# Reviewing a minibinder against a PadR regulator

The site on this PadR N-terminal domain-containing transcription regulator from Cytophagales posed a mixed chemical problem. Tyrosines, a histidine and aliphatic side chains offered surfaces to cover, but they lay among backbone groups needing hydrogen bonds and an arginine- and lysine-rich stretch that would be costly to strip of water. All structures and outcomes described here were computed, and none was observed experimentally.

Target sequence: MPQETISTQEEIVLLSVGSLEPEAYAYGIQKEIKLQANLNWSIGTIHTILYRLDKKGLVKSEMGGSSEKRGGRSKRLYSLTAKGFRSVETIQETRQAMWSKLVTNRPSF

Starting binder, 68 residues: MTEEERKERMEQIAFVLRSRLEDYDYYGKEPDGENLNKKEYESLLEQFKRLSGLKTEEEVIEYLKENQ

This is the structural model for those sequences.
């Protein structure tokens, strides 16, 4: 299946979704990316990336959980599919292997 | 722009607009932060109007509810 290079933006959102489950909602994802990567992406950018990931089968969503709901309101929660998890797992494995060789060759600056 | 490209662009924008409306409905206020979020919503709304031929925000919202 010739599917799927993923962009750096997509990778960052996938990682944020996975780290925030079972409460990965759009504003939470935005805040996590600011906290962990110091990137100030708009909520519209987050939703655009989530659209692309959903079309690629890398995330899924459902309406769910809210501790502060009134009148039965829910918020949309995102999660990784198995394919989504595998995509970032593969990237992390490759990066870790390459990083290890870099550190061995240049152990101090 | 091909008809296929126009439909794909509309589908993407519709998804983002629906997501923003769900956020507002749940929170009852604008997100913390920035004029950027509001200007971005307005820009997406205008793009959707041009692509769809719809003329008002109200027509767009009705369309989004009916065409999920």
């Amino acid at each position: 299946m010739p599917q799927e290079t993923i962009s750096t933006q997509e990778e960052i959102v996938l990682l944020s979704v996975g780290s925030l489950e079972p409460e990965a909602y759009a504003y939470g994802i935005q805040k996590e990316i600011k906290l962990q990567a110091n990137l100030n992406w708009s909520i519209g950018t987050i939703h655009t990336i989530l659209y692309r990931l959903d079309k690629k089968g890398l995330v899924k969503s459902e309406m769910g959980g809210s501790s502060e709901k009134r009148g039965g309101r829910s918020k949309r929660l995102y999660s990784l599919t198995a394919k989504g998890f595998r995509s970032v797992e593969t990237i992390q494995e490759t990066r870790q292997a390459m990083w290890s060789k870099l550190v061995t060759n240049r152990p101090s600056f | 722009m091909t008809e296929e490209e126009r439909k794909e662009r509309m589908e993407q924008i519709a998804f983002v607009l629906r997501s923003r409306l769900e956020d507002y409905d749940y929170y009852g206020k604008e997100p913390d932060g920035e004029n950027l979020n509001k200007k971005e919503y307005e820009s997406l709304l205008e793009q959707f109007k041009r692509l769809s031929g719809l003329k008002t925000e109200e027509e767009v919202i009705e369309y989004l509810k009916e065409n999920q």

In the starting model, the binder's first helix ran past target Tyr51 and His47 toward the loop bearing Arg73, while its second helix met target Ser42, Ile43 and Gly44. Each trial mutated the best binder so far, called the template, and was compared with it.

## Trial 1

Phe15Met and Tyr26Gln replaced first-helix rings that had rested on target Leu50 and Tyr51 and on target Arg73 through Lys75, respectively. Asn37Phe removed a second-helix hydrogen bond to the target's Ile43 backbone. The variant underperformed badly in silico and had no reliable pose. Lost ring packing or lost hydrogen bonding could each have contributed.

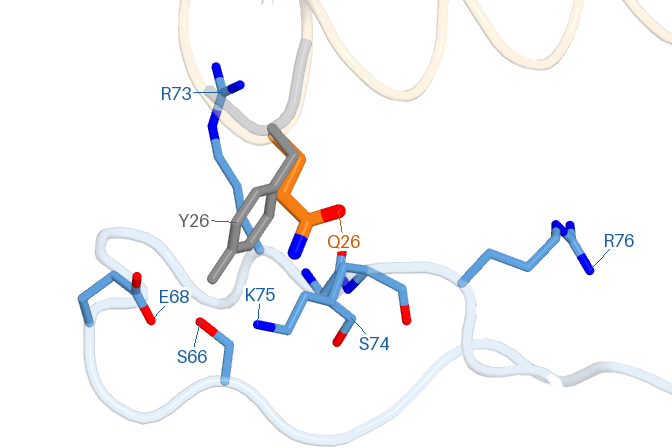
Tyr26Gln overlaid on the template pose near target Arg73, Ser74 and Lys75, with the old side chain gray, the new orange and target residues blue. In every panel, a dashed line is a polar contact in that particular model; a bond that most other predictions lack is treated as absent in the text.

## Trial 2

Phe15Ile and Tyr26Leu put aliphatic groups where the same rings had met the target's Tyr51 patch and Arg73 loop. In silico, this design underperformed by a wide margin. Its placement was uncertain, suggesting that hydrophobicity alone could not replace a flat ring at one or both positions.

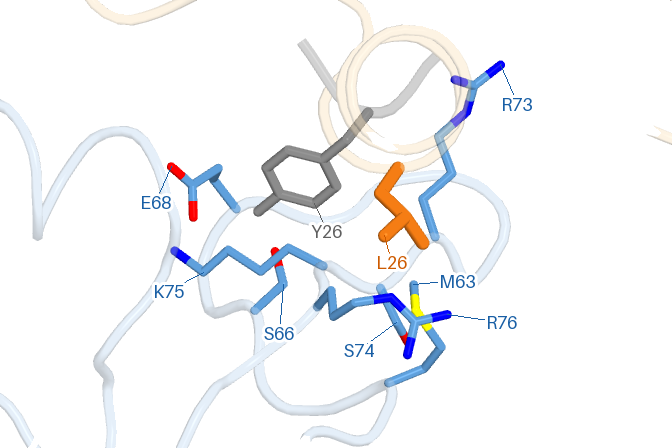
Tyr26Leu overlaid on the template pose beside target Arg73, Ser74 and Lys75.

## Trial 3

Glu22Trp removed the first helix's salt bridge to target Arg76, and Tyr26Arg replaced the ring against the Arg73 loop. The pair greatly underperformed the template in silico. No dependable pose emerged, plausibly because losing an acid and adding a base made this positive surface harder to approach.

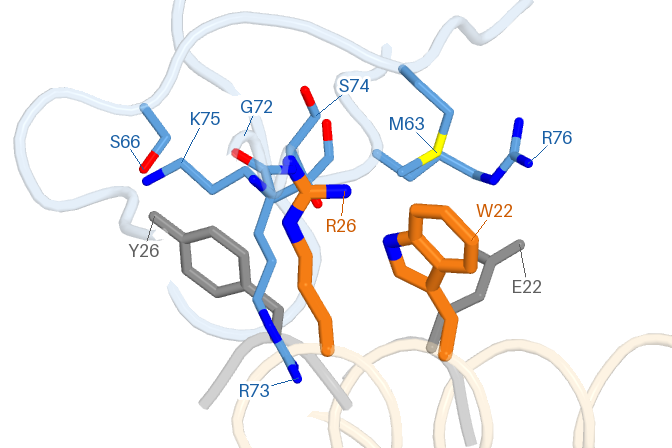
Tyr26Arg and Glu22Trp overlaid on the template pose near target Arg73, Lys75 and Arg76.

## Trial 4

In the first helix, Gln12Asn shortened a side chain touching target Tyr51, while Arg20Trp replaced one lying across target Ile43 and His47. The design underperformed in silico and could not be placed with confidence. Either reduced reach or a rigid, bulky indole may have spoiled the fit.

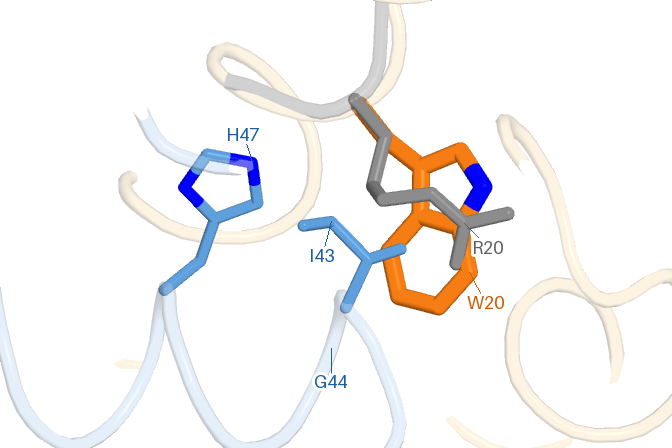
Arg20Trp with target Ile43, Gly44 and His47.

## Trial 5

Leu44Tyr changed a second-helix residue that had no persistent target contact. It underperformed in silico. The tyrosine grazed target Gly44, Thr45 and Thr48, while binder Asp23 lost its packing against target Tyr27 and binder Glu40 lost its hydrogen bond to the Gly44 backbone. In this template, those losses apparently outweighed the marginal gain.

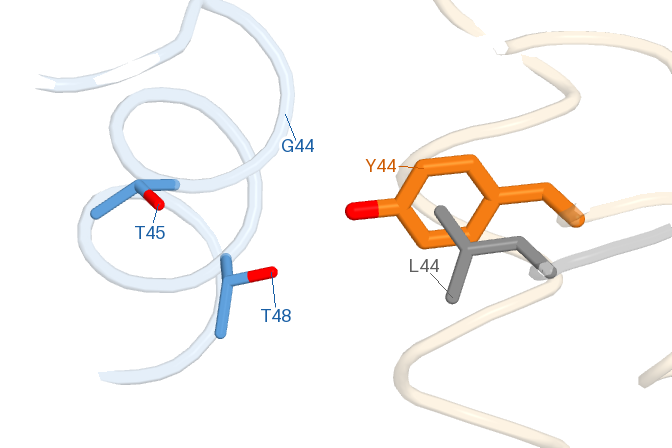
Leu44Tyr with target Gly44, Thr45 and Thr48.

## Trial 6

Gln12Val, Glu22Gln and Asp25Tyr altered first-helix residues that had, respectively, touched target Tyr51, paired with target Arg76 and made a backbone hydrogen bond to target Arg73. Together they underperformed severely in silico, leaving the pose unresolved. Removing acids near a basic surface was a plausible cause.

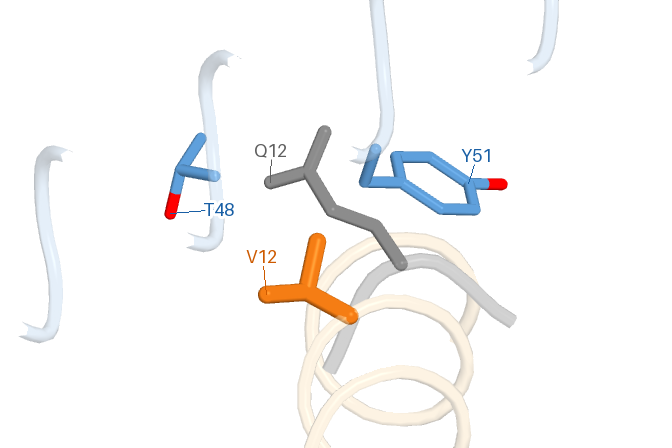
Gln12Val with target Thr48 and Tyr51.

## Trial 7

Gln12Met and Phe15Arg changed residues covering target Tyr51, and Ser19Leu enlarged a first-helix neighbor of target His47. This combination underperformed in silico, with no trustworthy pose. A charge on the nonpolar patch or crowding at binder position 19 might have been responsible.

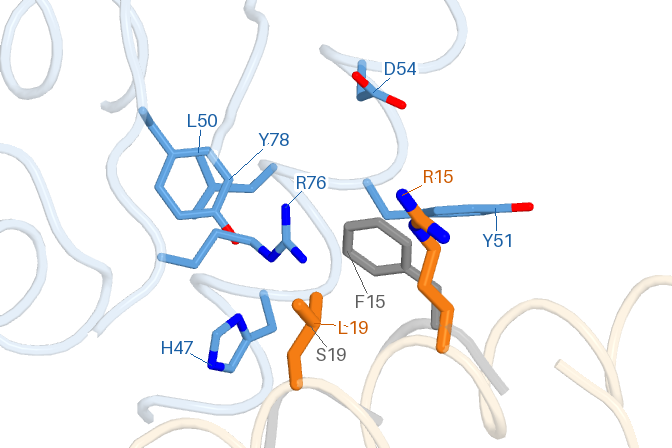
Phe15Arg and Ser19Leu with target His47, Leu50, Tyr51 and Tyr78.

## Trial 8

Gln12Met, facing target Tyr51, was combined with Arg20His, facing target Ile43 and His47, and Asp32Ala, at a loop position without steady contact. The result underperformed in silico. The modelled complex was too uncertain to point to any one mutation.

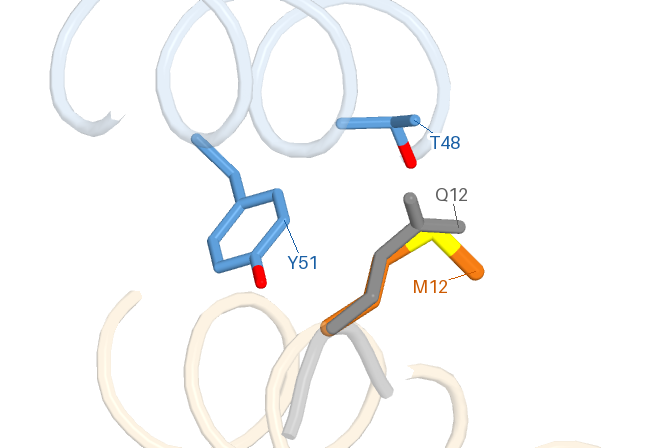
Gln12Met with target Thr48 and Tyr51.

## Trial 9

Val16Ile enlarged a residue seated on target His47 and Thr48, Ser19Val added branching beside His47, and Tyr24Arg changed a first-helix position with no regular partner. The variant underperformed in silico and lacked a clear pose. Extra bulk near His47 may have kept the helix from settling.

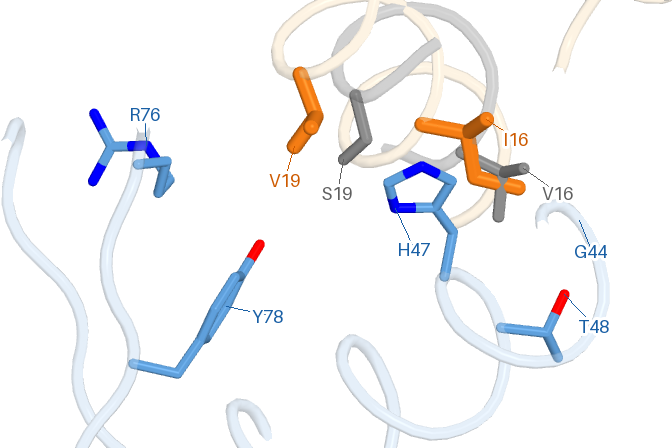
Val16Ile and Ser19Val with target His47, Thr48 and Tyr78.

## Trial 10

Ser19Asn alone replaced the serine against target His47. It underperformed in silico, although the asparagine kept that contact and added a hydrogen bond to target Tyr78. Taken with the leucine and valine variants, this suggested limited room at position 19. A new hydrogen bond need not repay the cost of fitting and desolvating a larger group.

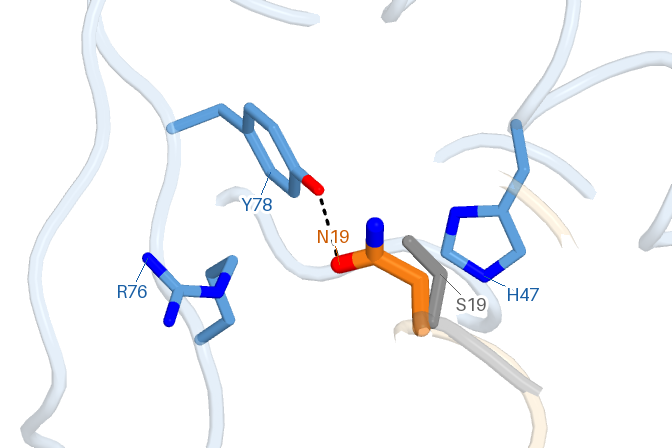
Ser19Asn with target His47, Arg76 and Tyr78.

## Trial 11

Glu8Gln neutralized a first-helix partner of target Tyr51 and Lys55, Glu11Asp shortened another neighbor of Tyr51, and Tyr26His shrank the ring on the target's Arg73 loop. In silico, the set underperformed. No pose was well supported, though weaker charge pairing or less ring surface could have mattered.

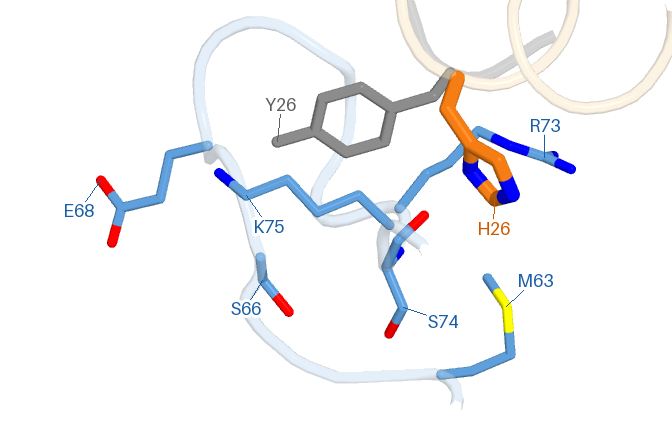
Tyr26His with target Arg73, Ser74 and Lys75.

## Trial 12

Pro31Phe replaced a loop proline that had leaned on target Tyr27. The mutant outperformed the template in silico and took its place. The phenylalanine held no steady target contact, so the contacts did not explain the gain. Releasing proline's backbone constraint was one possibility.

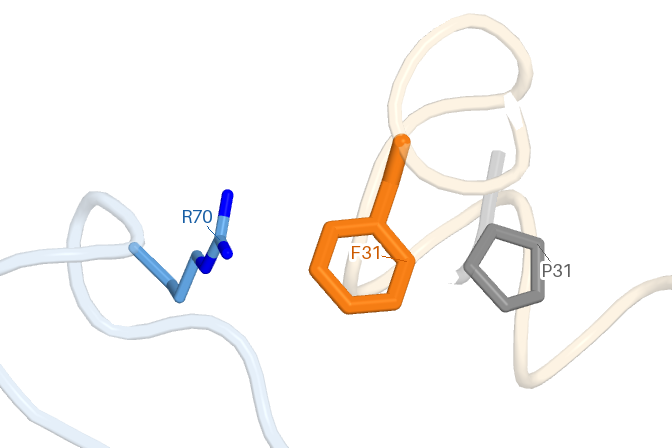
Pro31Phe near target Arg70, with the old binder overlaid on the new pose.

## Trial 13

Lys7Leu changed a first-helix residue without a lasting partner, and Arg20Ile replaced the arginine over target Ile43 and His47. This pair outperformed the template in silico, and both were carried forward. Binder Leu7 stayed unengaged and Ile20 only brushed His47, but binder Asn35 gained packing and a backbone hydrogen bond with target Tyr27. Shedding positive charge near a basic site may have helped, though neither mutation was tested alone.

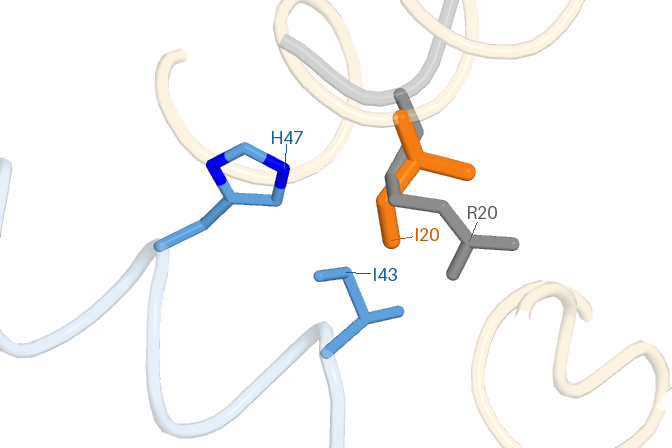
Arg20Ile with target Ile43 and His47.

## Trial 14

Glu11Val removed an acid that touched target Tyr51 and by now paired with target Lys55. Asp23Phe replaced a first-helix acid that hydrogen-bonded to target His47 and lay against target Tyr27. The design underperformed heavily in silico, without a credible pose. Nonpolar side chains probably could not compensate for the lost polar pairings.

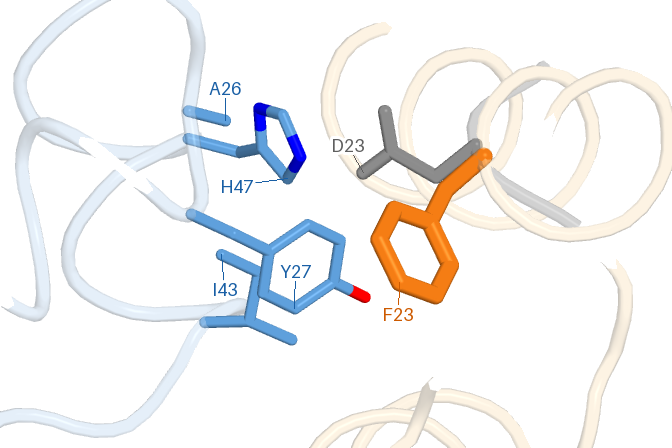
Asp23Phe overlaid on the template pose near target Tyr27, Ile43 and His47.

## Trial 15

Lys55Thr changed a binder loop residue with no stable target contact. It performed about level with the template in silico and was not kept. The threonine likewise found no partner, and binder Gln12 lost a contact with target Thr48, apparently at little cost.

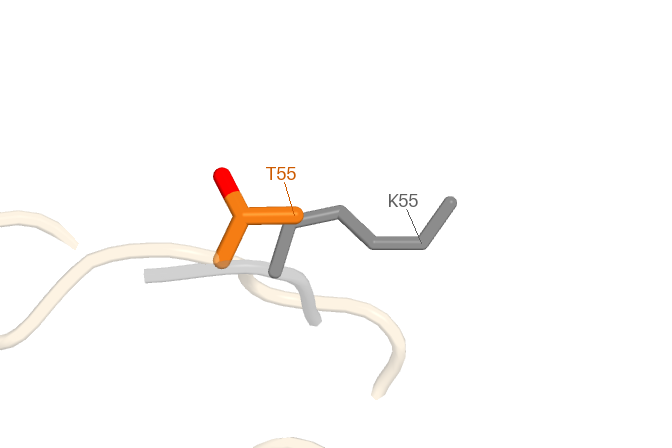
Binder Lys55Thr, with no target residue close enough to draw.

## Trial 16

Ser19Gly removed the side chain against target His47, and Phe31Arg replaced the unengaged loop ring. Outperforming the template in silico, this variant succeeded it. Binder Gly19 and Arg31 only skimmed target His47 and Arg70, respectively. Binder Phe15 gained contact with target Asp54, while Gln12 left target Thr48. Glycine may have let the helix sit closer, consistent with the larger residues tried there, but its effect was not isolated.

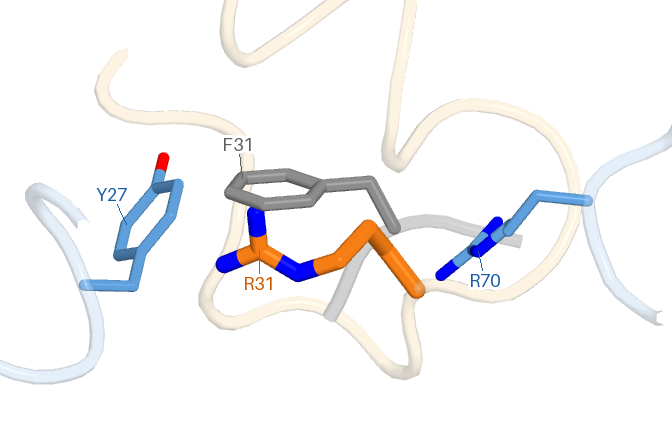
Phe31Arg with target Tyr27 and Arg70.

## Trial 17

Glu11Asp shortened the acid that now hydrogen-bonded to target Tyr51 and bridged to target Lys55. Asp23Met replaced the partner of target His47 and Tyr27. In silico, the pair underperformed sharply and gave no reliable pose. As in trial 14, the loss suggested that at least one of these acids needed to stay as it was.

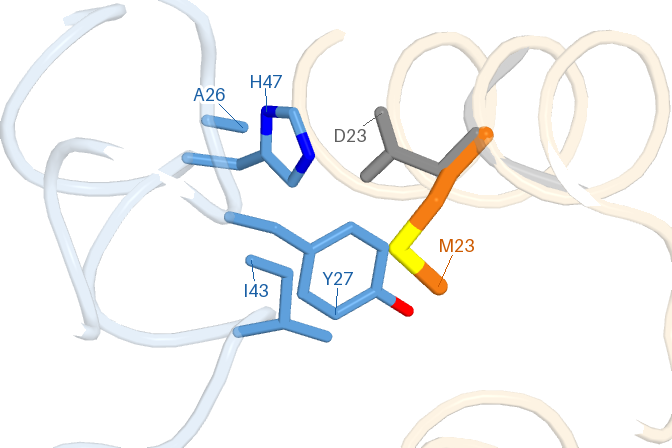
Asp23Met overlaid on the template pose near target Tyr27, Ile43 and His47.

## Trial 18

Glu40Asp shortened the second-helix acid that hydrogen-bonded to target Ser42 and the Gly44 backbone while resting on Gly44. This single mutation greatly underperformed in silico. Aspartate retained those interactions, and binder Asn37 gained packing against target Ile43, so the contacts left the loss unexplained. The shorter side chain may have made the same bonds with poorer geometry.

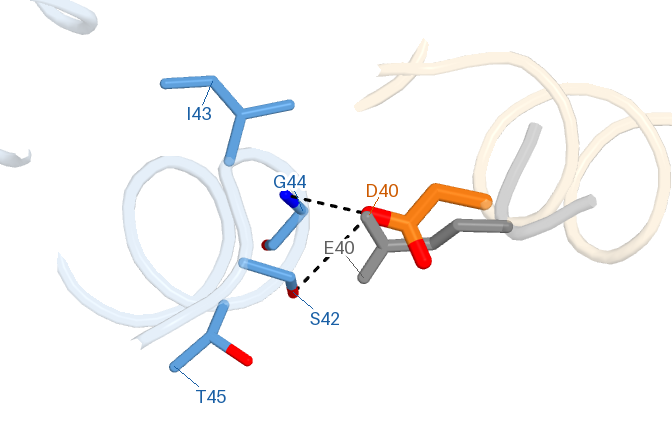
Glu40Asp with target Ser42, Ile43, Gly44 and Thr45.

## Trial 19

Arg31Phe replaced the loop arginine that grazed target Arg70. Leu44Tyr and Glu62Gln changed second- and third-helix residues without steady contacts. The combination outperformed the template in silico and was kept. Binder Phe31 now lay against target Tyr27 and Ile43, and Tyr44 against target Gly44. Binder Ile20 and Asn37 gained packing on Ile43, and binder Glu30 made a backbone hydrogen bond to target Tyr27, which Asp23 no longer touched. Better burial of Ile43 may have driven the gain. Leu44Tyr had underperformed alone, so it either depended on context or was offset by its companions.

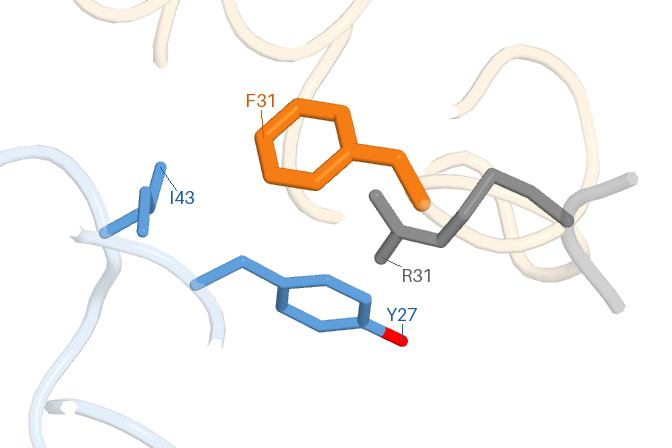
Arg31Phe with target Tyr27 and Ile43, the old binder overlaid on the new pose.

## The resulting design

Trial 19 gave the best design, which far outperformed the start in silico and had a confidently predicted interface. It carried Lys7Leu, Ser19Gly, Arg20Ile, Pro31Phe, Leu44Tyr and Glu62Gln.

Final sequence: MTEEERLERMEQIAFVLRGILEDYDYYGKEFDGENLNKKEYESYLEQFKRLSGLKTEEEVIQYLKENQ

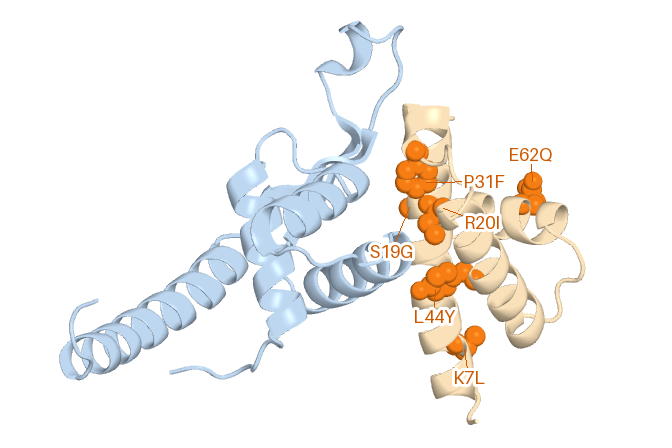
The final complex, with the target pale blue, the binder pale orange and side chains differing from the start as orange spheres.

## What the predictions favored

The predictions favored aromatic and aliphatic packing bordered by well-placed acids. Binder Phe15 covered target Leu50 and Tyr51 with Gln12 alongside, Val16 met target His47 and Thr48, and Tyr26 lay along the target's Arg73 loop. Binder Tyr27 met target Tyr25 and Tyr27, while nonpolar Ile20 and Phe31 gathered around target Ile43. Among the binder's acids, Glu11 engaged target Tyr51 and Lys55, Glu22 paired with Arg76, Asp23 bonded to His47, and Glu40 reached Ser42 and the adjoining backbone.

Single mutations gave the clearest guidance: the models preferred glutamate's full length at binder position 40, phenylalanine over proline at 31, and serine over the larger asparagine at 19, where the best design had glycine. Combined mutations argued, less specifically, against replacing the rings at 15 and 26, altering the acids at 11, 22 and 23, or adding bulk beside target His47.